Q: What is the target, and where does the binder sit?

A: It is MutT, a NUDIX-family 8-oxo-dGTP pyrophosphatase from Streptomycetaceae. A helical, 63-residue minibinder lies against a site made mostly of strands and loops. Every structure and change in binding described here is predicted, not measured.

Q: The target sequence is: MLAPEVFAARLPRHVMSACVLVTDPADRILMLHQAHGYPGHPPWWQLPGGLADLDEKPHQTALREAYEESGIELPAAPRLRVVDYRSSVDGWPPVIDFCFDAGRVPTDTPVVLSAEHDRAAWRSHAEWQPHLQPDQRDWFASVWRARTAGVVLHLNDGREL

The starting binder, our first reference, is: FENLEELHDFLDEYGDKMTDEEILEIATEFYKKFGDDADVRKGINAKLAEIFGAKKIMKALKR

Computed backbone of the complex, before any changes:
């Protein structure tokens, strides 16, 4: 009989990630620009977020990553807006991504970037469109619609079911 | 480099003497040449995950 740890290691694995929508009173949205590209992936803009640590709940991941990446301390109970199942690709496991809405922070809230990002910007949803990569656009449109409609949306690979 | 094995062997032998930027540059040039092959993309990802850590590299794949 396998030890519990060995048995658990043999189960199929999904990675959890989380990100967070942070807005100002004019509904401008915070995004961070990755400082360096990766093979096949030039630098891009993204919401604050990242992968879960062991035993983290998705909202905890979102709040921790926002603090680490922007220096912003967000309220403890953000609202869930989007759950996106991302298929495995290029040897990576599938990812279940949770996008939360942290509401509004004051105008002029300071942003203190971590080393992995070189810029931050606050733009309206419409103003973000020309800065996004094509594969981000449907996903981000769903995030914003979920916020404005006050609903939770379920996506597969960035597309609504 | 002519194949993924040569890239891997080079990075295994010399990678600890290179900066992160140098490693990423070599991997990016290899990707431009051979990255249409899914097995090549998987192999590049595996090597970079070994060097930099899987969590850091996966974060870059949010696209």
């Amino acid at each position: 009989m396998l030890a519990p740890e060995v048995f658990a290691a043999r189960l199929p694995r999904h990675v959890m990630s989380a990100c967070v929508l942070v807005t100002d009173p004019a509904d401008r949205i915070l995004m961070l620009h990755q400082a360096h590209g990766y093979p096949g992936h030039p630098p891009w803009w993204q919401l604050p977020g990242g992968l879960a640590d062991l035993d983290e709940k998705p909202h905890q991941t979102a709040l921790r990553e926002a603090y680490e990446e922007s220096g912003i301390e967000l309220p403890a109970a953000p609202r869930l807006r989007v759950v996106d199942y991302r298929s495995s690709v290029d040897g990576w496991p599938p990812v279940i991504d949770f996008c939360f809405d942290a509401g509004r922070v004051p105008t002029d809230t300071p942003v203190v970037l971590s080393a992995e990002h070189d810029r931050a910007a606050w733009r309206s949803h419409a103003e973000w469109q020309p800065h996004l990569q094509p594969d981000q656009r449907d996903w981000f449109a769903s995030v914003w619609r979920a916020r404005t409609a006050g609903v939770v949306l379920h996506l597969n690979d960035g597309r609504e079911l | 480099f002519e194949n993924l094995e040569e890239l891997h062997d080079f990075l295994d032998e010399y990678g600890d003497k290179m900066t992160d930027e140098e490693i990423l540059e070599i991997a990016t040039e290899f990707y431009k040449k051979f990255g249409d092959d899914a097995d090549v993309r998987k192999g590049i990802n595996a090597k970079l995950a070994e060097i930099f850590g899987a969590k850091k590299i996966m974060k870059a794949l949010k696209r």

What do the binder swaps K55→N, M58→F and K62→W do?

A: K55 pairs with target D53, M58 lies against target V15, L51, W92 and P93, and K62 makes little contact. Predicted binding is essentially unchanged, so the reference stays. N55 hydrogen-bonds to the target backbone and both new rings reach target V95, perhaps offsetting the lost salt bridge.

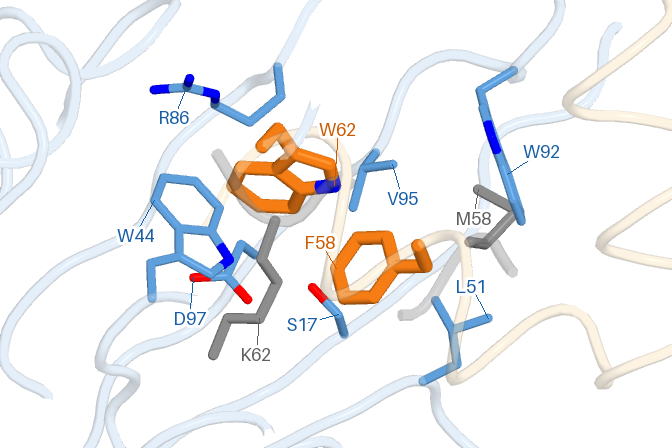
M58→F and K62→W near target L51, W92 and V95, with old side chains gray, new ones orange and target residues blue. The close-ups each come from a single predicted structure, whose polar contacts are dashed; the discussion ignores those that don't recur across predictions.

Q: What about L48→M, I57→Q and L61→Y?

A: L48 touches target P39, while I57 and L61 share target Y38 and W92. The modelled interaction is about as strong, and the variant is set aside. M48 and Q57 keep their partners; Y61 loses its packing, possibly balanced by new contacts from binder K62 and R63.

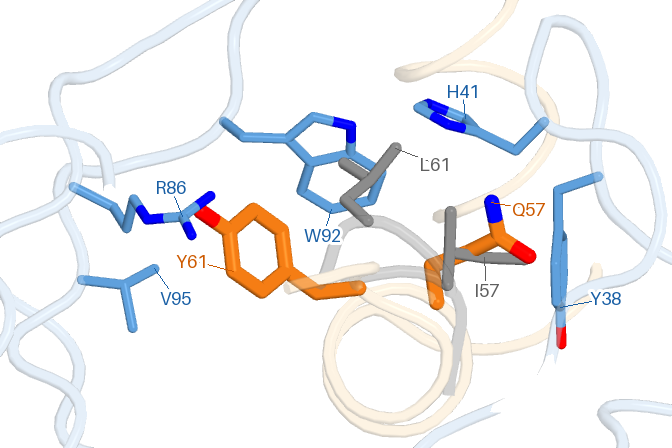
L61→Y and I57→Q near target Y38, H41 and W92.

Q: And K42→R?

A: K42 rests on target D90 and G91. Predicted binding holds level, leaving the reference in place. Arginine offers the same charge and meets the same residues.

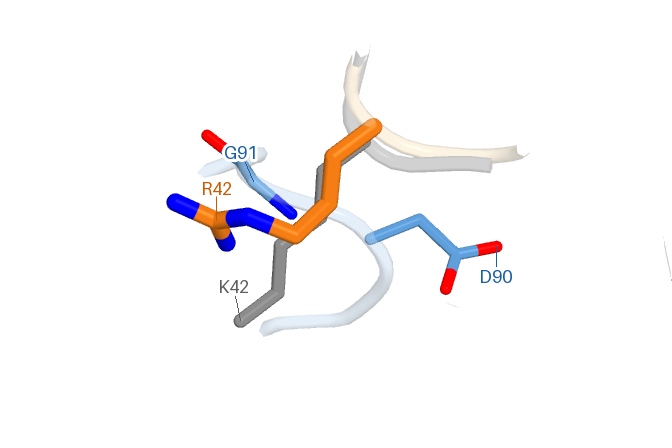
K42→R beside target D90 and G91.

Q: What happens with T28→N?

A: T28 only grazes target P39. The modelled interface improves, making this the reference. N28 settles against P39 and hydrogen-bonds to the backbone of target G40, which may explain the gain.

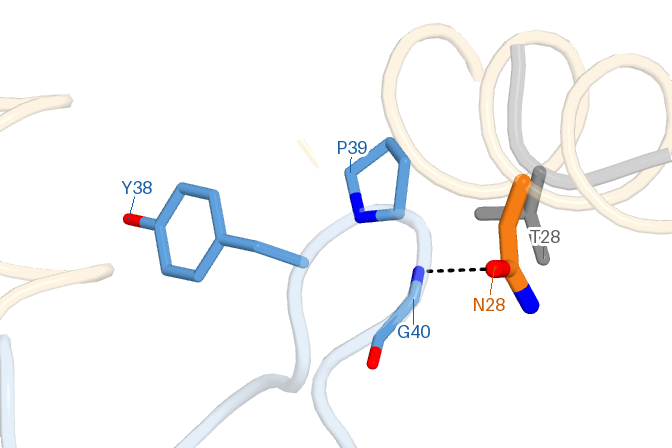
T28→N beside target Y38, P39 and G40.

Q: How about I57→T, M58→L and L61→V?

A: The original three all touch target W92, with further contacts including target Y38 and V15. Predicted binding is reduced, and the swaps are dropped. T57 and V61 largely lose contact, and L58 keeps only target L51 and W92, suggesting that shorter side chains underfill this nonpolar patch.

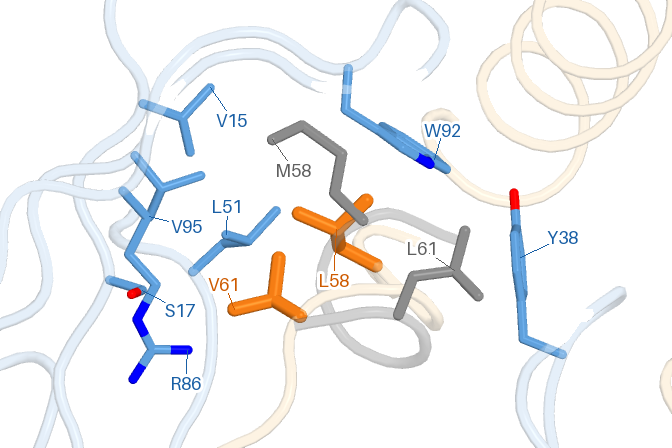
M58→L and L61→V near target V15, L51 and W92.

Q: What of A38→E, K42→R and K62→Y?

A: A38 has no lasting partner, K42 touches target D90, and K62 pairs with target D97 but lies near the positive target R86. The modelled interaction gets stronger, and all three carry forward. R42 contacts target D90 and G91, E38 sits near the like-charged D90, and Y62 meets target V95. Relieving repulsion with R86 may help, though no swap is isolated here.

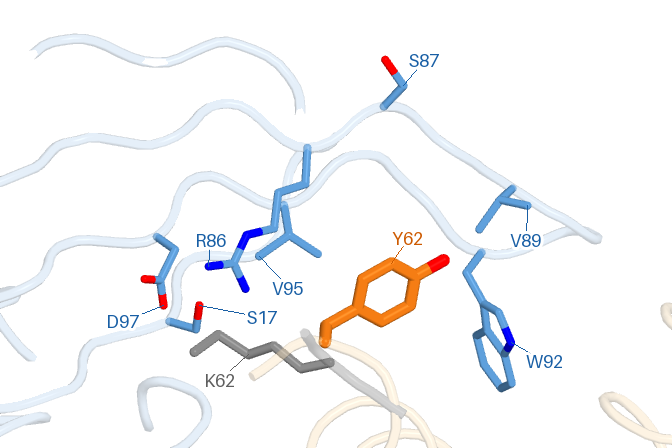
K62→Y near target R86, V95 and D97.

Q: And N45→Y, A49→Y and R63→N?

A: N45 hydrogen-bonds to the backbone of target D90 and touches target W92; the others only brush the surface. Predicted binding is about the same, so none is kept. Both tyrosines contact W92 and N63 meets target W44, but binder K59 loses a salt bridge, so gains and losses may cancel.

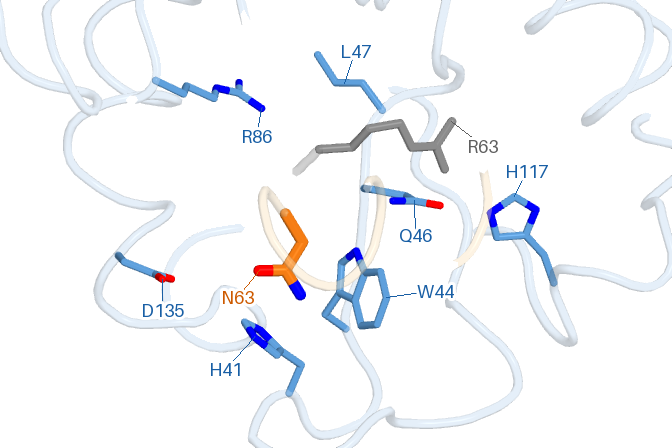
R63→N near target W44, Q46 and R86.

Q: What does Y31→R do?

A: Y31 covers target P39 and G40. The modelled interface deteriorates, so tyrosine stays. Arginine reaches the same pair, but an aromatic face probably suits proline better. Binder L61 also loses target W92.

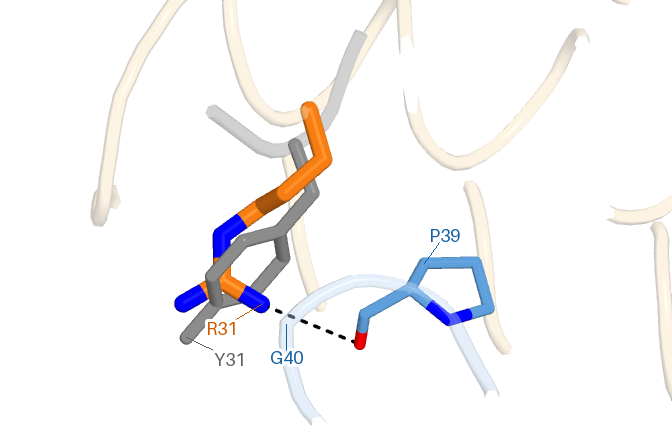
Y31→R beside target P39 and G40.

Q: How do L24→V, A60→N and L61→A fare?

A: L24 lies on target H36 and Y38, A60 on target Y38, and L61 on target H41 and W92. Predicted binding is greatly reduced, and the variant is discarded. N60 hydrogen-bonds to target Q34, but V24 and A61 hardly reach their partners, so lost packing is the likely cost.

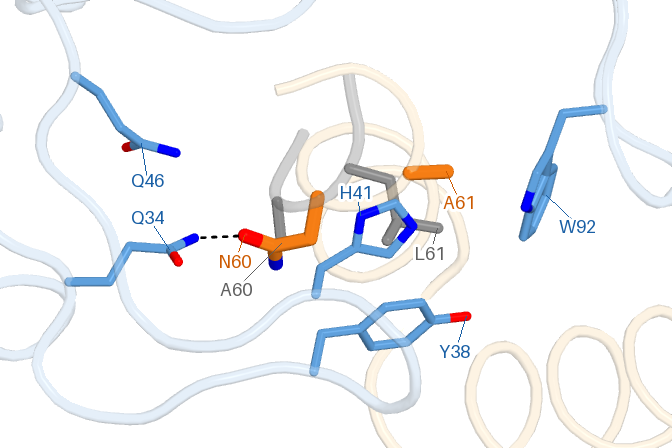
A60→N and L61→A near target Q34, Y38, H41 and W92.

Q: And A60→L alone?

A: Besides touching target Y38, A60 bonds through its backbone to target Q34. The modelled interaction is no stronger or weaker, and alanine stays. Leucine preserves both contacts, suggesting room for bulk but little reward.

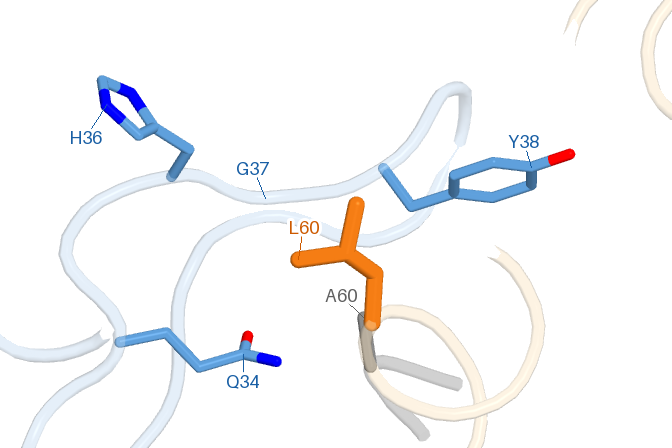
A60→L near target Q34 and Y38.

Q: What about N45→Y, I57→F and M58→Y?

A: All three current residues touch target W92, and M58 also reaches target V15 and P93. The modelled interaction gets weaker, so the reference holds. Y45 shifts to target P39 and H41, F57 keeps only target Y38, and Y58 only W92. The rings may fit less closely around that tryptophan.

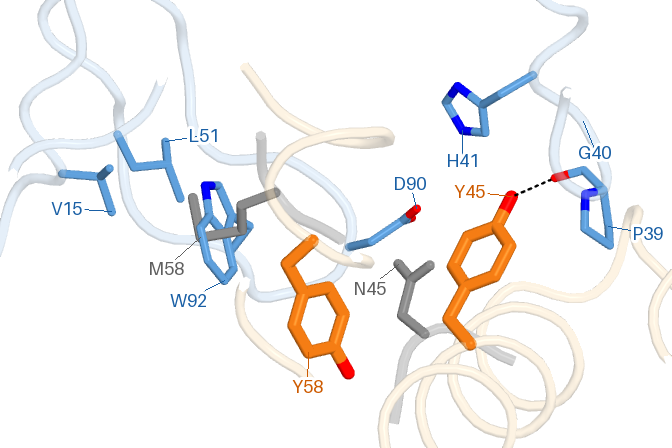
N45→Y and M58→Y near target V15, P39, H41 and W92.

Q: Suppose N45→Y and I57→F come with N28→H?

A: N28 and N45 bond to the target backbone at G40 and D90, and I57 spans target Y38 and W92. The modelled interface deteriorates sharply, and nothing is kept. Both bonds disappear, although Y45 finds one to target P39 and all three rings make contact. This hardly explains so large a drop.

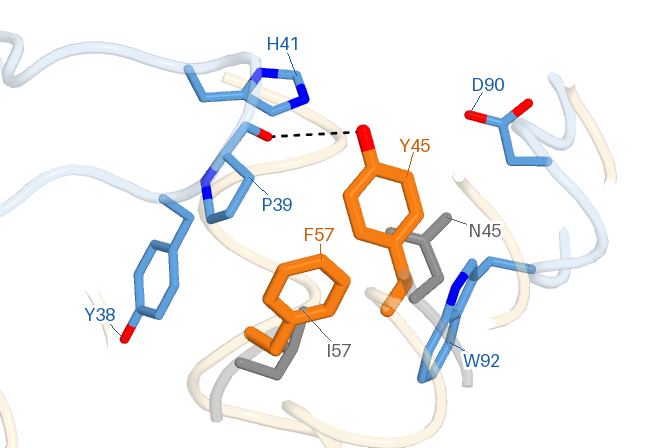
N45→Y and I57→F near target Y38, P39, D90 and W92.

Q: And the reversal, N28→T?

A: N28 holds target P39 and the G40 backbone. Predicted binding is improved, giving a new reference. T28 scarcely touches the target, while binder A49 and A60 gain contacts with target W92 and W44, respectively. The opposite swap helps in the earlier background, so context may matter, but the contacts offer no clear reason.

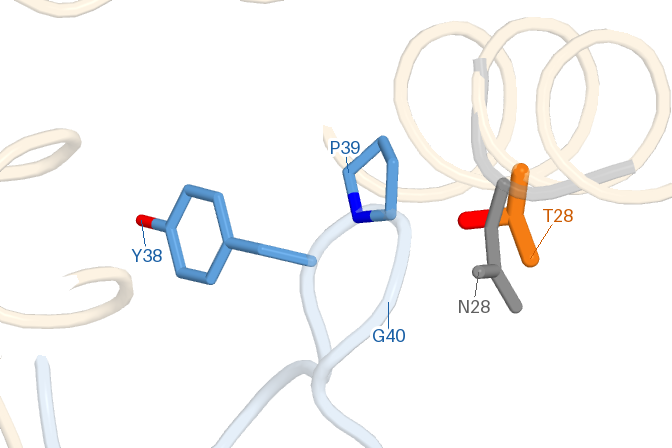
N28→T beside target Y38, P39 and G40.

Q: What comes of L24→F?

A: L24 sits against target H36 and Y38. Predicted binding is reduced, so leucine remains. F24 trades H36 for target P39, and binder M58 loses target L51, hinting that the ring shifts the binder's seating.

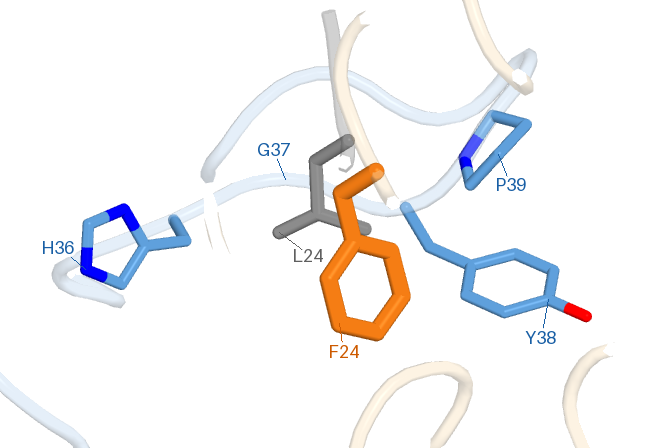
L24→F near target H36, Y38 and P39.

Q: How about F1→M, G35→A and A54→P?

A: Only A54 has a steady partner, target W92. The modelled interface improves, and this variant becomes the reference. P54 keeps that contact, while M1 and A35 make none. Proline might steady the start of its helix, but the contacts do not show which swap matters.

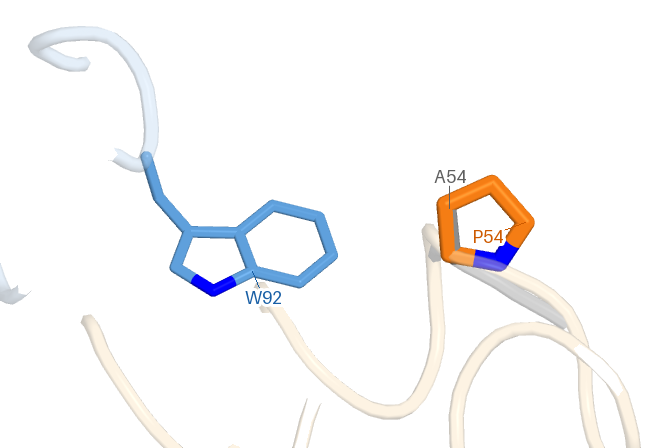
A54→P beside target W92.

Q: What does L61→F do?

A: L61 leans on target W92. The modelled interaction gets much weaker, and leucine is retained. F61 adds target H41 and V89, but binder R42 and Y62 lose hydrogen bonds to the target backbone at D90 and V89. The ring probably crowds that loop.

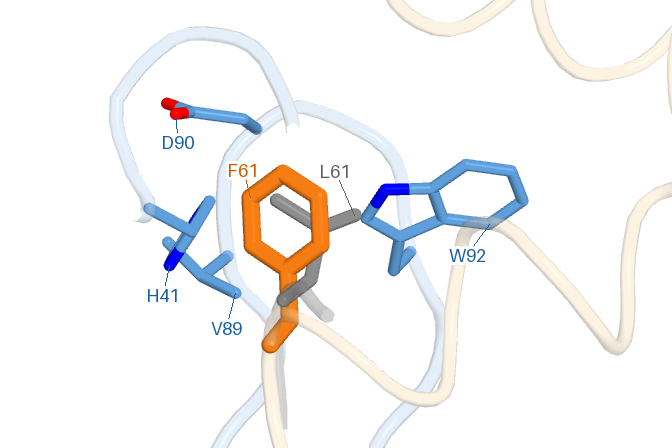
L61→F near target H41, V89 and W92.

Q: And A27→I, T28→D and R42→E?

A: A27 and T28 skim target P39, while R42 bonds to the backbone of target D90. Predicted binding is sharply reduced, and the swaps are rejected. The variant cannot be placed reliably, so its contacts are unknown. Repulsion between E42 and D90 is one possibility.

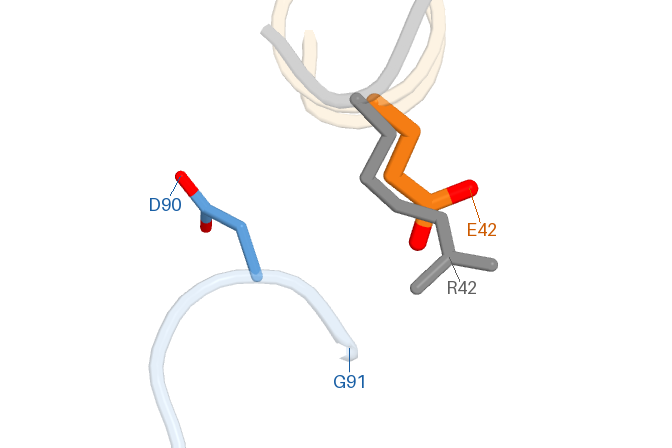
R42→E beside target D90 and G91, with the variant laid onto the reference's pose.

Q: What about P54→K, M58→E and Y62→Q?

A: All three existing residues touch target W92, and Y62 also hydrogen-bonds to the surrounding target backbone. The modelled interaction gets far weaker, so the reference stands. No trustworthy binding arrangement emerges, plausibly because charged and polar groups replace nonpolar packing.

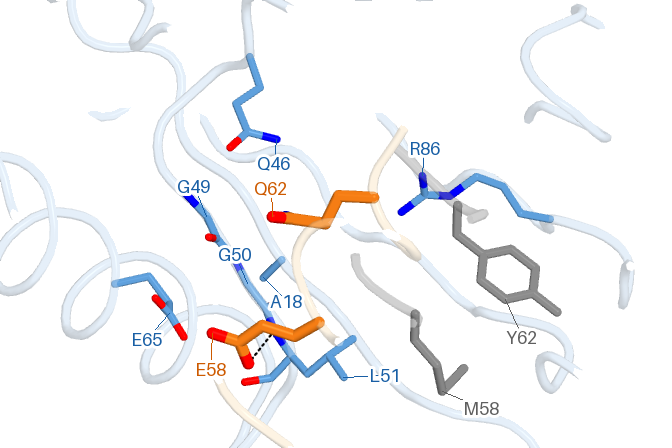
Y62→Q and M58→E near target G50, L51, E65 and R86.

Q: Which design is best overall?

A: It carries F1→M, G35→A, A38→E, K42→R, A54→P and K62→Y, with position 28 back at threonine. Its predicted binding is greatly improved over the start, and its interface is modelled with confidence.

Its sequence is: MENLEELHDFLDEYGDKMTDEEILEIATEFYKKFADDEDVRRGINAKLAEIFGPKKIMKALYR

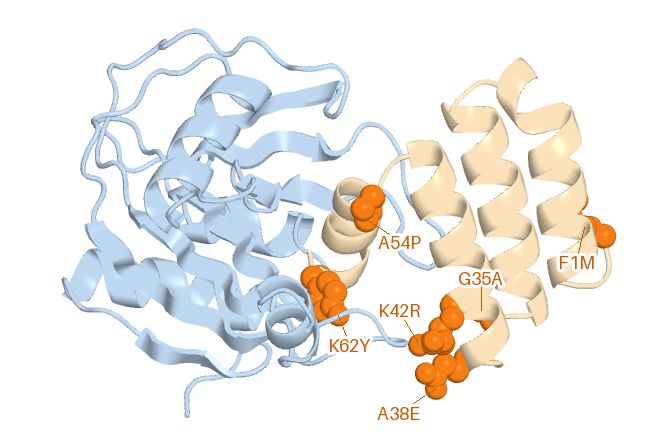
The final complex, with the target pale blue, the binder pale orange and side chains that differ from the start as orange spheres.

Q: So what does this target want from a binder?

A: The predictions favor a close nonpolar fit around target W92, supplied by binder P54, I57, M58, L61 and Y62, with the tyrosine also hydrogen-bonding to the target backbone. Along the target loop from H36 to G40, they favor leucine over phenylalanine at binder position 24 and tyrosine over arginine at 31.

Positive binder residues face the target's acids: R41 and R42 at D90, K55 at D53, K59 at E69 and E116, and R63 at D135. These pairings are not shown to be individually necessary, and variants without K55 or R63 hold level. Binder position 60 accepts alanine or leucine, and 28 shows no consistent preference between threonine and asparagine.

The predictions disfavor phenylalanine at binder position 61, despite its extra contacts. On the less direct evidence of grouped swaps, they also argue against shrinking 24 or 61, combining aromatic rings at 45 and 57, and placing acids at 42 or 58.